Student: The target is EspG, an ESX secretion-associated protein from Actinomycetes. Its sequence as modelled: MVASYSNYGTPFQDIPRELEAAEQRCRDRGLIRFGGKVVDELQELLSIYSRTSVEYDLRFSAKKGTELRAAVCRSGDSAVRTVVDGDRVLLDPVRPSDLIPAIVGVLPQHPPAKIRPPINVDLAEMRAAMADVRRRGVEDDRAIEEAVRARGVNVSAFRRVNQLLSGPRLGLGELGVTIWDERGKEHRGEQTIRIIDLPAGRTAVYNSGTQRMFAGADLGTFNRVLSELTKQTQRQAAWEYQY
The binder is a nanobody, numbered straight along its chain. Its starting sequence: EVQLVESGGGLVQPGGSLRLSCAASGRTDSISIMAWFRQAPGQEREFVAGINYSGSNILYADSVRGRFTNSRDNSKNTLYLQMNSLRAEDTAVYYCAAEEFFFKEIEAHDGFYDYWGQGTLVTVSS

Backbone model:
Amino acid sequence: MVASYSNYGTPFQDIPRELEAAEQRCRDRGLIRFGGKVVDELQELLSIYSRTSVEYDLRFSAKKGTELRAAVCRSGDSAVRTVVDGDRVLLDPVRPSDLIPAIVGVLPQHPPAKIRPPINVDLAEMRAAMADVRRRGVEDDRAIEEAVRARGVNVSAFRRVNQLLSGPRLGLGELGVTIWDERGKEHRGEQTIRIIDLPAGRTAVYNSGTQRMFAGADLGTFNRVLSELTKQTQRQAAWEYQY
Amino acid sequence: EVQLVESGGGLVQPGGSLRLSCAASGRTDSISIMAWFRQAPGQEREFVAGINYSGSNILYADSVRGRFTNSRDNSKNTLYLQMNSLRAEDTAVYYCAAEEFFFKEIEAHDGFYDYWGQGTLVTVSS
């Protein structure tokens, strides 16, 4: 196993080790020519990675499959996608404008869930509802619905989420963002986007302010949500840079 | 805004026992499922045991079933792992994880846990 991605924080430091290990395996097998163009191209990929300003990272496990790990990294006008699938490491140049479609494109085919508009549930109200249920010592679906209604949460939305999430989980994934500021300091996005492959379709789960959001995981959703998370993280990095 | 802090790790001989604790603090009233994961050097993080809020459903990885007992004390917001008959392959950093209220089944995939502790090292050596 070459690298591991977490729910938060650190795939960036694992990616350089994966690339170094891949280079050594290629050298051991005679696939890299000393002084040749292939070595120069690998050096350029390592240079992009070492000077990365934006990285998206992905983990995904099908129920009966090996965990896929991927990242796309941008430095200026250059970008690279790395995909780790078992013992294989795949490196692809990527246009810097295409980071999100490139990382999402690693996912196995599964249609997005038909959720329009996204379903939202207020986290504070759900926490209060669950506290109410637990004070009564009853934690069945009827008691939860009654508590949800009493707190003014949309019961229809809550039921829709429960129904959506009750099917078998065919795949599970996480997608995150990391920003490096001009001093090279790493800033991890405040959340990851959870990806759940369900019989009803691929669903993205993420927070927007105080709301937990459930959306069909199509490219438009990933573009919107990741772009907003990236901008938020860049703003956070800019504030910390000044102080 | 939940913090998890593990304790109780240490060095123990094969066949010995340890009890791990995980204290939860902050907004703990929405935590539903709590779980233990572990990671040995050079290995992927793996599920060990999970328990729902009431304690009515407890799931164990096959490798620890019968040797480890998962329990929780909701009045103290604390998760416990009693580890008996320890083996060398149980050597790992043990992590506590917690899931907020949207998933009813205990999930062995680490991507569904909202909160994580920093880990406590368990070493089993002769």

Tutor: Keep in mind that everything here is computed, the structures as well as the verdicts on binding; nothing has been measured.

Student: The first round joins two CDR3 replacements, D110S+F112N. What do the old residues do?

Tutor: D110 forms a salt bridge with the target's R59, and F112 packs against the target's L172. The double variant is less likely to bind, by the model, so the start remains the working design. S110 and N112 only graze the target, and the pose shifts, costing the binder's R27 its packing on the target's R127. Probably the small polar side chains can't replace a charge and an aromatic ring, though the pair doesn't show which loss matters more.

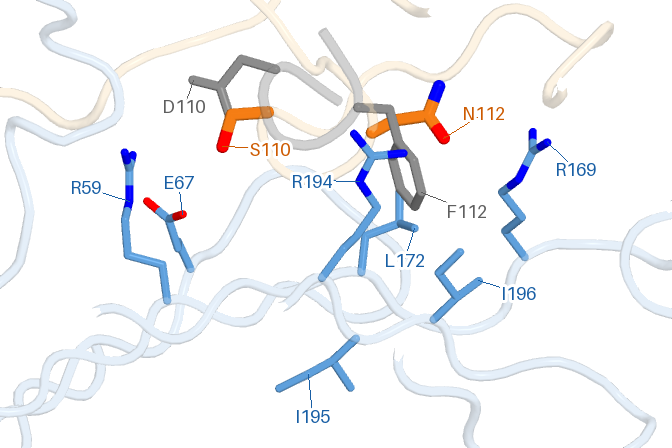
D110S+F112N, with the old side chains in gray, the new ones in orange and target residues including R59, L172 and R194 in blue. These views use one predicted model apiece and draw its polar contacts as dashes; the text counts only contacts that most of the models share.

Student: Next is S32D+E105Q, one replacement in CDR1 and one in CDR3.

Tutor: Both old residues have only light contacts, S32 with the target's R134 and E105 with its R169. Together the replacements are predicted to be advantageous, and both carry forward into the working design. D32 still just brushes R134, while Q105 lies lightly along L165, S166, G167 and R169. Contacts this slight don't really explain the gain.

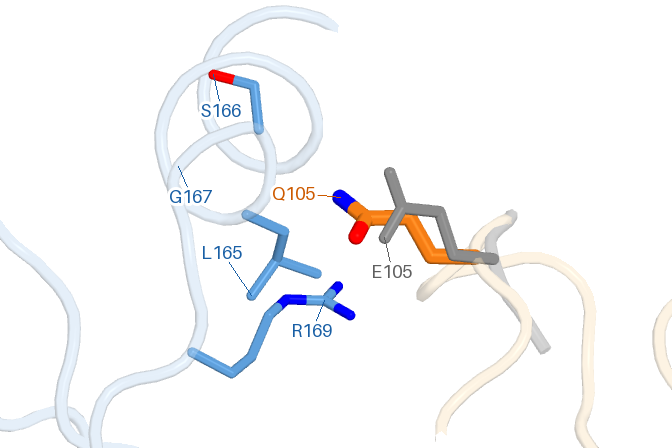
E105Q, near the target's L165, S166, G167 and R169.

Student: What if D32 becomes asparagine and G111 serine, D32N+G111S?

Tutor: D32 sits lightly by the target's R134, and G111 makes a backbone hydrogen bond to the target's R194. This pair is predicted to be tolerated: no real change, so the working design stays as it is. N32 keeps the light contact, and S111 keeps the backbone bond while also packing on the target's E174. Perhaps the charge at position 32 matters little, since an uncharged polar residue of similar size serves about as well.

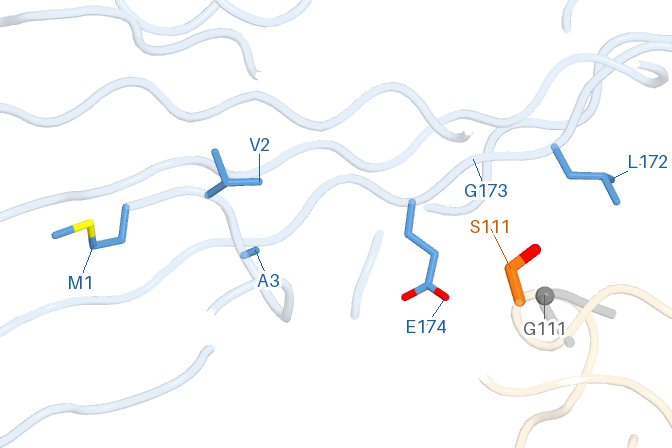
G111S, near the target's L172, G173 and E174.

Student: Then E100Y+G111D. Isn't E100 one of the charged contacts?

Tutor: Yes, it forms a salt bridge with the target's R127, while G111 has its backbone bond to R194. The replacements are predicted to be badly damaging, and neither is kept. The model finds no placement it trusts, so there are no new contacts to read. Losing the negative charge opposite R127 may contribute, but G111D can't be ruled out as the cause.

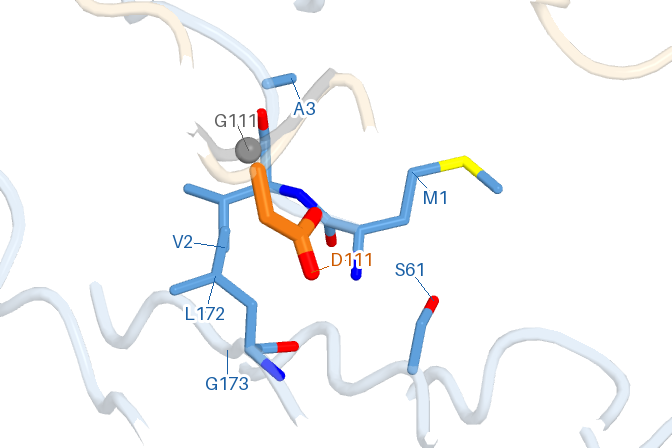
G111D, with the variant laid onto the earlier design's pose, near the target's S61, L172 and G173.

Student: Position 32 comes up again, now as D32Y+Y113L.

Tutor: D32 brushes R134 and Y113 brushes R194, both on the target. By the model, this version is much less likely to bind, and the working design is unchanged. Yet Y32 gains a hydrogen bond to the target's E139 and packs on it, and F103 picks up packing on F214. L113 still only brushes R194. The contacts don't account for so large a drop; a new hydrogen bond evidently doesn't guarantee a better prediction.

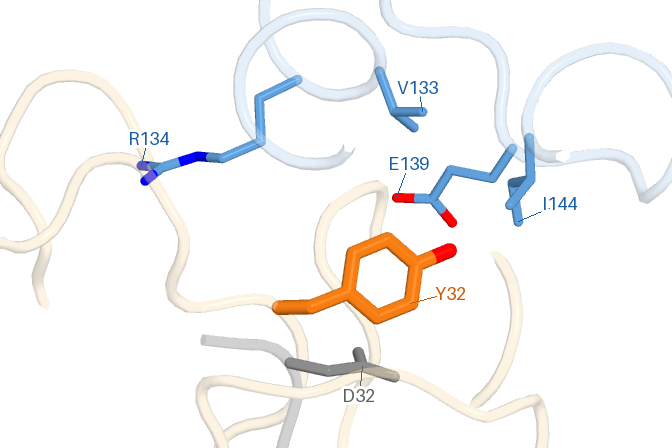
D32Y, near the target's V133, R134, E139 and I144.

Student: How about I31Y+H109I?

Tutor: I31 makes a backbone hydrogen bond to the target's R134, and in the working design H109 packs on its K63. The pair is predicted to be damaging, and it is dropped. Y31 loses the bond and merely touches R134, whereas I109 packs on the target's L172. The bulkier tyrosine may disturb the backbone's approach to R134, but the two replacements aren't separated.

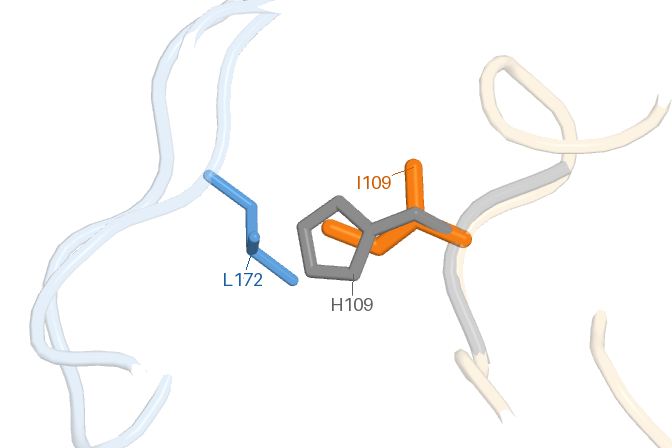
H109I, with the old binder laid onto the new pose, near the target's L172.

Student: S30Y+Y113T also pairs CDR1 with the end of CDR3. What is there beforehand?

Tutor: S30 packs on the target's R127, and Y113 lies lightly against R194. The result is much less likely to bind, by the model, so the working design stands. Y30 still packs on R127, but T113 now touches the target's Y8 instead of R194. Elsewhere, F101 loses M126 and G111 loses its backbone bond to R194. One reading is that the smaller threonine no longer holds this end of CDR3 in place, though Y30 could be to blame too.

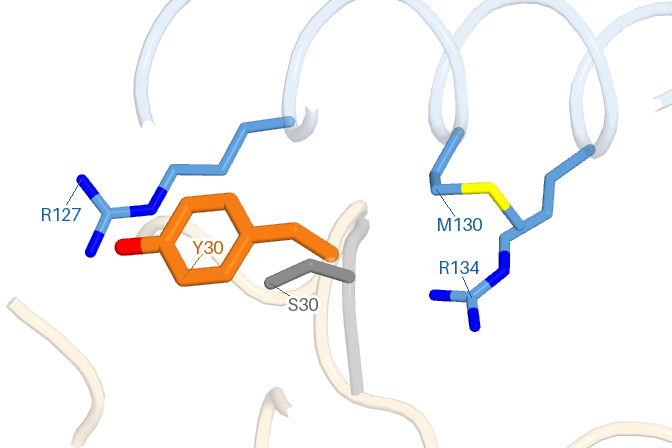
S30Y, near the target's R127, M130 and R134.

Student: Here is a single replacement, E107I. Surely E107 has a useful partner?

Tutor: It does: a salt bridge with the target's R169. Even so, E107I is predicted to be strongly advantageous, and it joins the working design. I107 gives up that salt bridge and packs on the target's L172, while T28 gains a backbone hydrogen bond to R134. With only one replacement, the gain belongs to it. Likely a greasy side chain suits the neighbourhood of L172 better than a charged one.

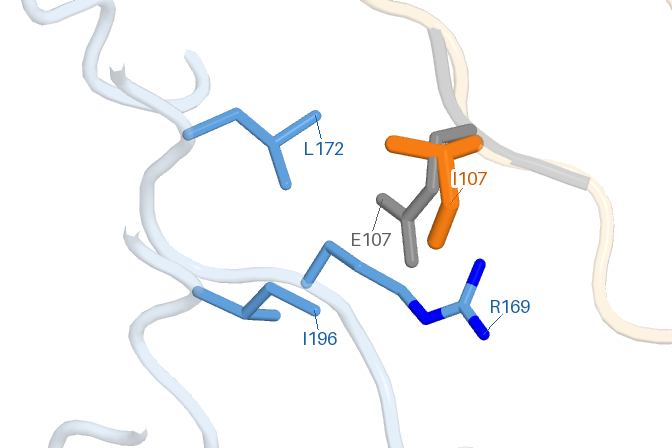
E107I, with the old binder laid onto the new pose, near the target's R169, L172 and I196.

Student: Next door, I106W+G111N.

Tutor: I106 has light contact with the target's R169, and G111 keeps its backbone bond to R194. This pair is predicted to be severely damaging, and the working design doesn't change. Again the model settles on no reliable placement. Tryptophan's bulk may not fit, and asparagine is also larger than glycine; the round can't tell these apart.

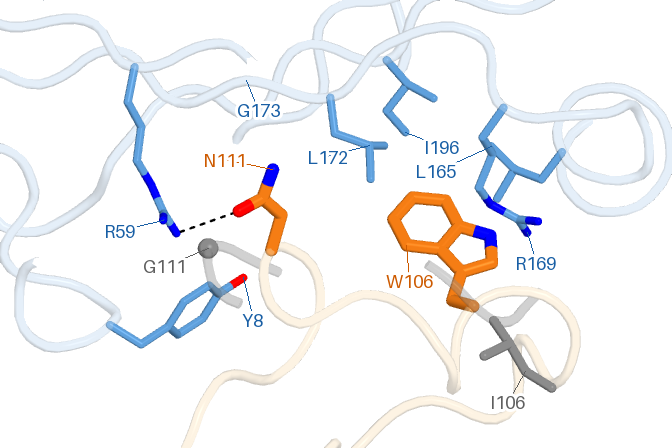
I106W+G111N, near target residues including L165, R169, L172 and G173.

Student: D110 returns as serine, with a different partner: D110S+Y113Q.

Tutor: D110 holds its salt bridge with the target's R59, and Y113 touches R194. The model rates the double variant much less likely to bind, so it is set aside. S110 manages a hydrogen bond to R59, Q113 still touches R194, and F101 loses its packing on M126. Presumably a neutral contact with R59 is a weaker substitute for the charged one, but Y113Q may share the blame.

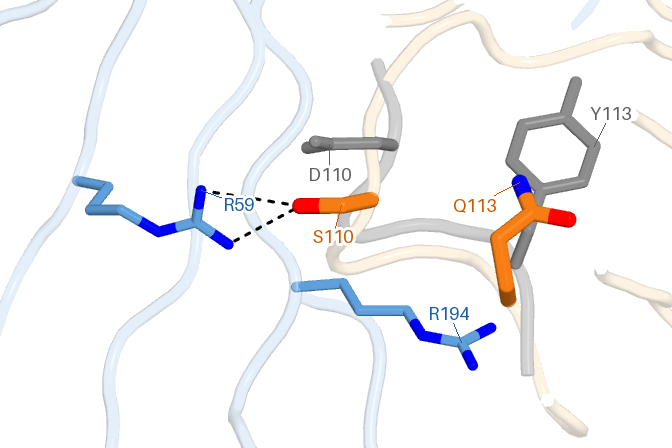
D110S+Y113Q, near the target's R59 and R194.

Student: And T28P+D114Y?

Tutor: T28 has the backbone hydrogen bond to R134, and D114 a salt bridge with R194, both on the target. The replacements are predicted to be heavily damaging, and neither carries forward. P28 has no lasting contact, and Y114 only skims N7, Y8, E190 and R194. Both anchors go at once, including the negative charge facing R194, so the loss can't be divided between them.

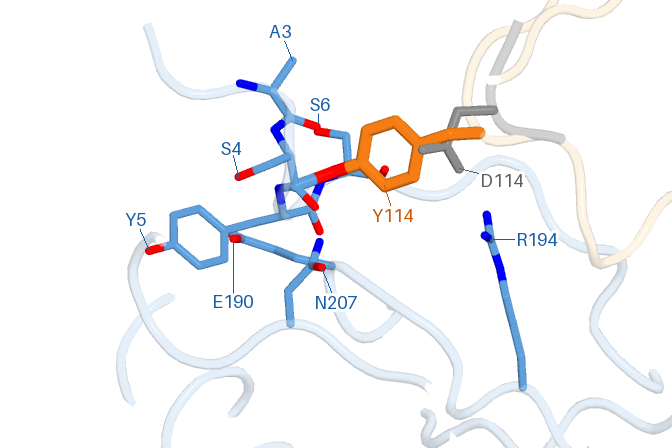
D114Y, near target residues including Y5, E190 and R194.

Student: F103S+F112G strips two rings from CDR3. What do they cover?

Tutor: F103 packs on the target's V121, F158, V161, N162 and F214; F112 packs on L172, R194 and I196. Without them the design is far less likely to bind, by the model, and the working design stays. S103 just touches R169, G112 has only light contact with L172 and R194, and T28 loses its backbone bond. The likely reason is lost greasy surface, above all in the pocket F103 fills, though the pair doesn't prove which ring counts more.

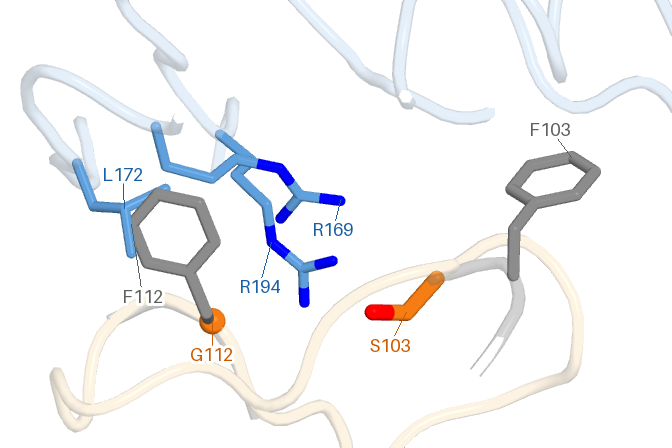
F103S+F112G, with the old binder laid onto the new pose, near the target's R169, L172 and R194.

Student: F101S+H109F removes one ring and adds another.

Tutor: F101 packs on the target's M126, R127 and M130 and makes a backbone hydrogen bond to R212. H109 hydrogen-bonds to E67 and packs on L172. The swap is predicted to be damaging, so it goes no further. S101 has no steady contact; F109 packs on R59, L172, G173 and E174, and F102 moves onto R127 and M130. It seems the new ring doesn't make up for what is lost, which includes H109's bond to E67.

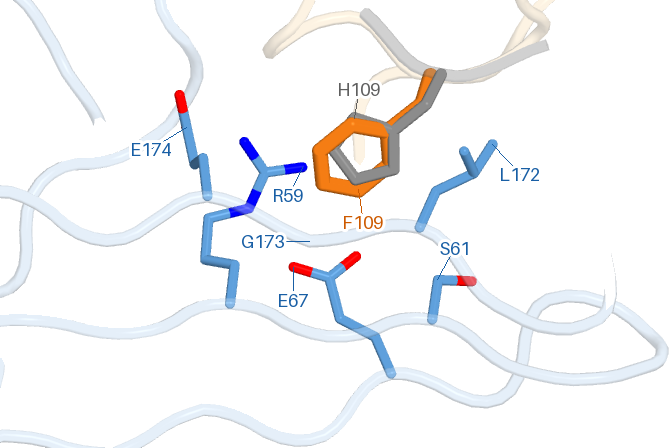
H109F, near the target's R59, E67, L172 and E174.

Student: Now CDR2 alone, Y53I.

Tutor: Y53 packs on the target's M130, V133, R134 and E139. Replacing it is predicted to be tolerated, with no clear change either way, so the working design keeps tyrosine. I53 packs only on M130, I31 loses its backbone bond to R134, and S54 gains packing on D140. Greasy contact with M130 may be enough here, with the aromatic ring itself optional.

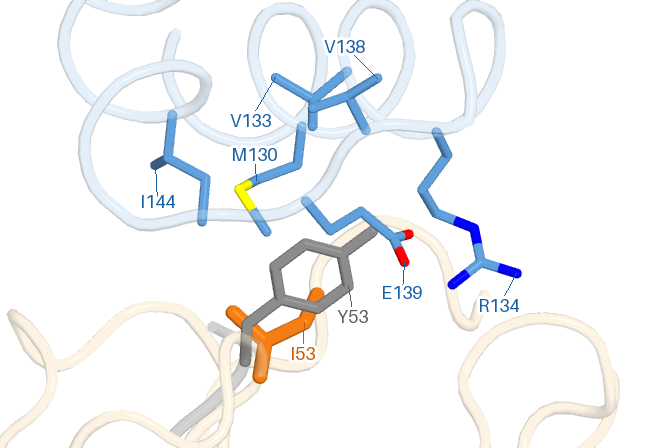
Y53I, near the target's M130, V133, R134 and E139.

Student: A108E+D114N adds one acid and removes another. What are they next to?

Tutor: A108 barely meets the target's L172, and D114 forms the salt bridge with R194. The pair is predicted to be advantageous, and both replacements enter the working design. E108 forms a salt bridge with the target's R169 and packs on L172; N114 keeps a hydrogen bond to R194. F101 moves from M126 and M130 to L165, and K104 loses a salt bridge with D141. The new charge opposite R169 plausibly helps, but D114N may contribute as well.

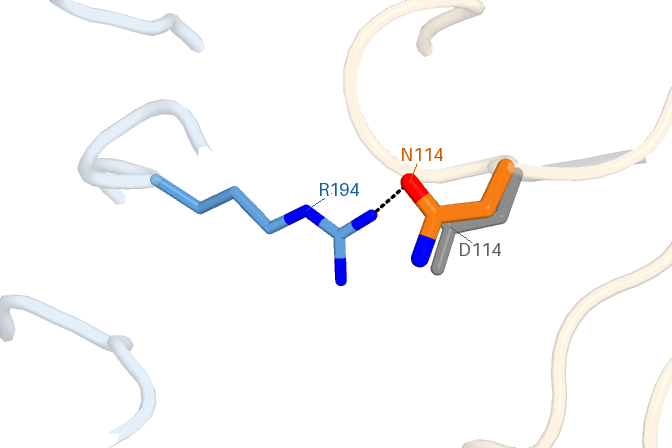
D114N, near the target's R194.

Student: What about E99P, by itself?

Tutor: E99 forms salt bridges with two target arginines, R194 and R212. Proline there is predicted to be severely damaging, and it is rejected. P99 has no steady contact, the pose shifts, and S54 loses its contacts with D140 and D141. Here the drop does belong to one replacement, most simply through the lost negative charge, although proline's rigidity could add to it.

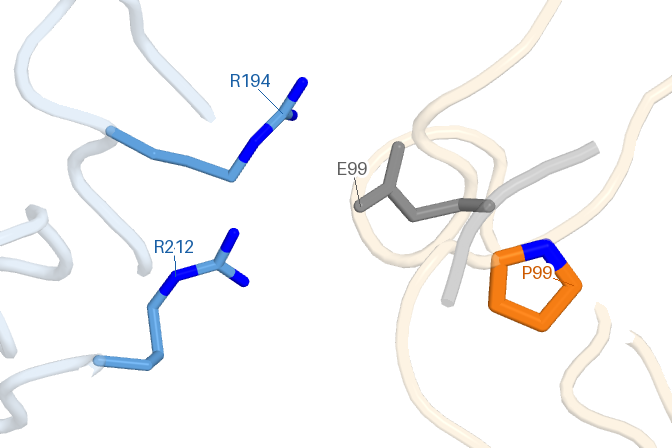
E99P, near the target's R194 and R212.

Student: And D29K+Y53L?

Tutor: D29 lies lightly among the target's R127, M130, A131 and R134, and Y53 packs on M130, V133, R134 and E139. The variant is less likely to bind, by the model, and the working design holds. K29 packs on A131, L53 keeps M130, R134 and E139, and F102 loses M126 and R127. A positive lysine near two arginines is a plausible culprit, especially as Y53I is tolerated, but Y53L isn't tested alone.

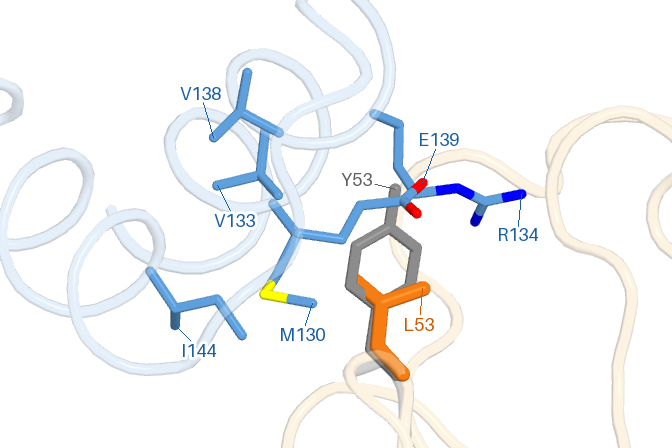
Y53L, near the target's M130, V133, R134 and E139.

Student: So where does the working design end up?

Tutor: It carries S32D, E105Q, E107I, A108E and D114N, and the model rates it far more likely to bind than the start. The final sequence: EVQLVESGGGLVQPGGSLRLSCAASGRTDSIDIMAWFRQAPGQEREFVAGINYSGSNILYADSVRGRFTNSRDNSKNTLYLQMNSLRAEDTAVYYCAAEEFFFKQIIEHDGFYNYWGQGTLVTVSS

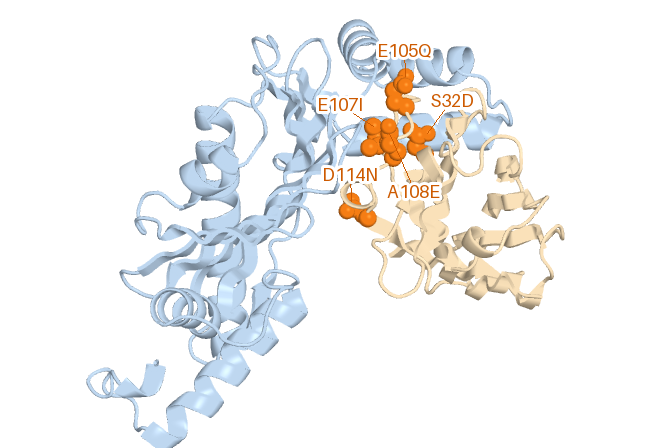
The whole final complex, with the target in pale blue, the binder in pale orange and the side chains that differ from the start as orange spheres.

Student: What does this target want from a binder?

Tutor: The predictions favor a CDR3 that mixes acids with greasy side chains. The target offers many arginines, and acids answer them: E99 for R194 and R212, E100 for R127, E108 for R169, D110 for R59. Only E99 is tested alone, and proline there is badly damaging.

Acids don't belong everywhere, though. At 107, next to L172, isoleucine clearly beats glutamate. At 114, asparagine appears in an advantageous pair and tyrosine in a damaging one.

Student: And the rings?

Tutor: Keep F101, F102 and F103 over the greasy patches around M126, M130, L165 and F158, and F112 over L172 and I196. Every pair that removes F101, F103 or F112 is predicted to do worse, though none isolates a ring; F102 is never replaced. Keep Y113 too: leucine, threonine and glutamine each appear in a badly damaging pair, for reasons the light contacts don't explain.

Student: What should be avoided?

Tutor: Be wary of aspartate or asparagine at G111, since both come in pairs with no reliable placement, whereas serine is tolerated alongside D32N. In CDR1, the predictions give no support for tyrosine at 30, 31 or 32, proline at 28 or lysine at 29, each seen only in a losing pair. Position 53 is more forgiving: isoleucine does about as well as tyrosine.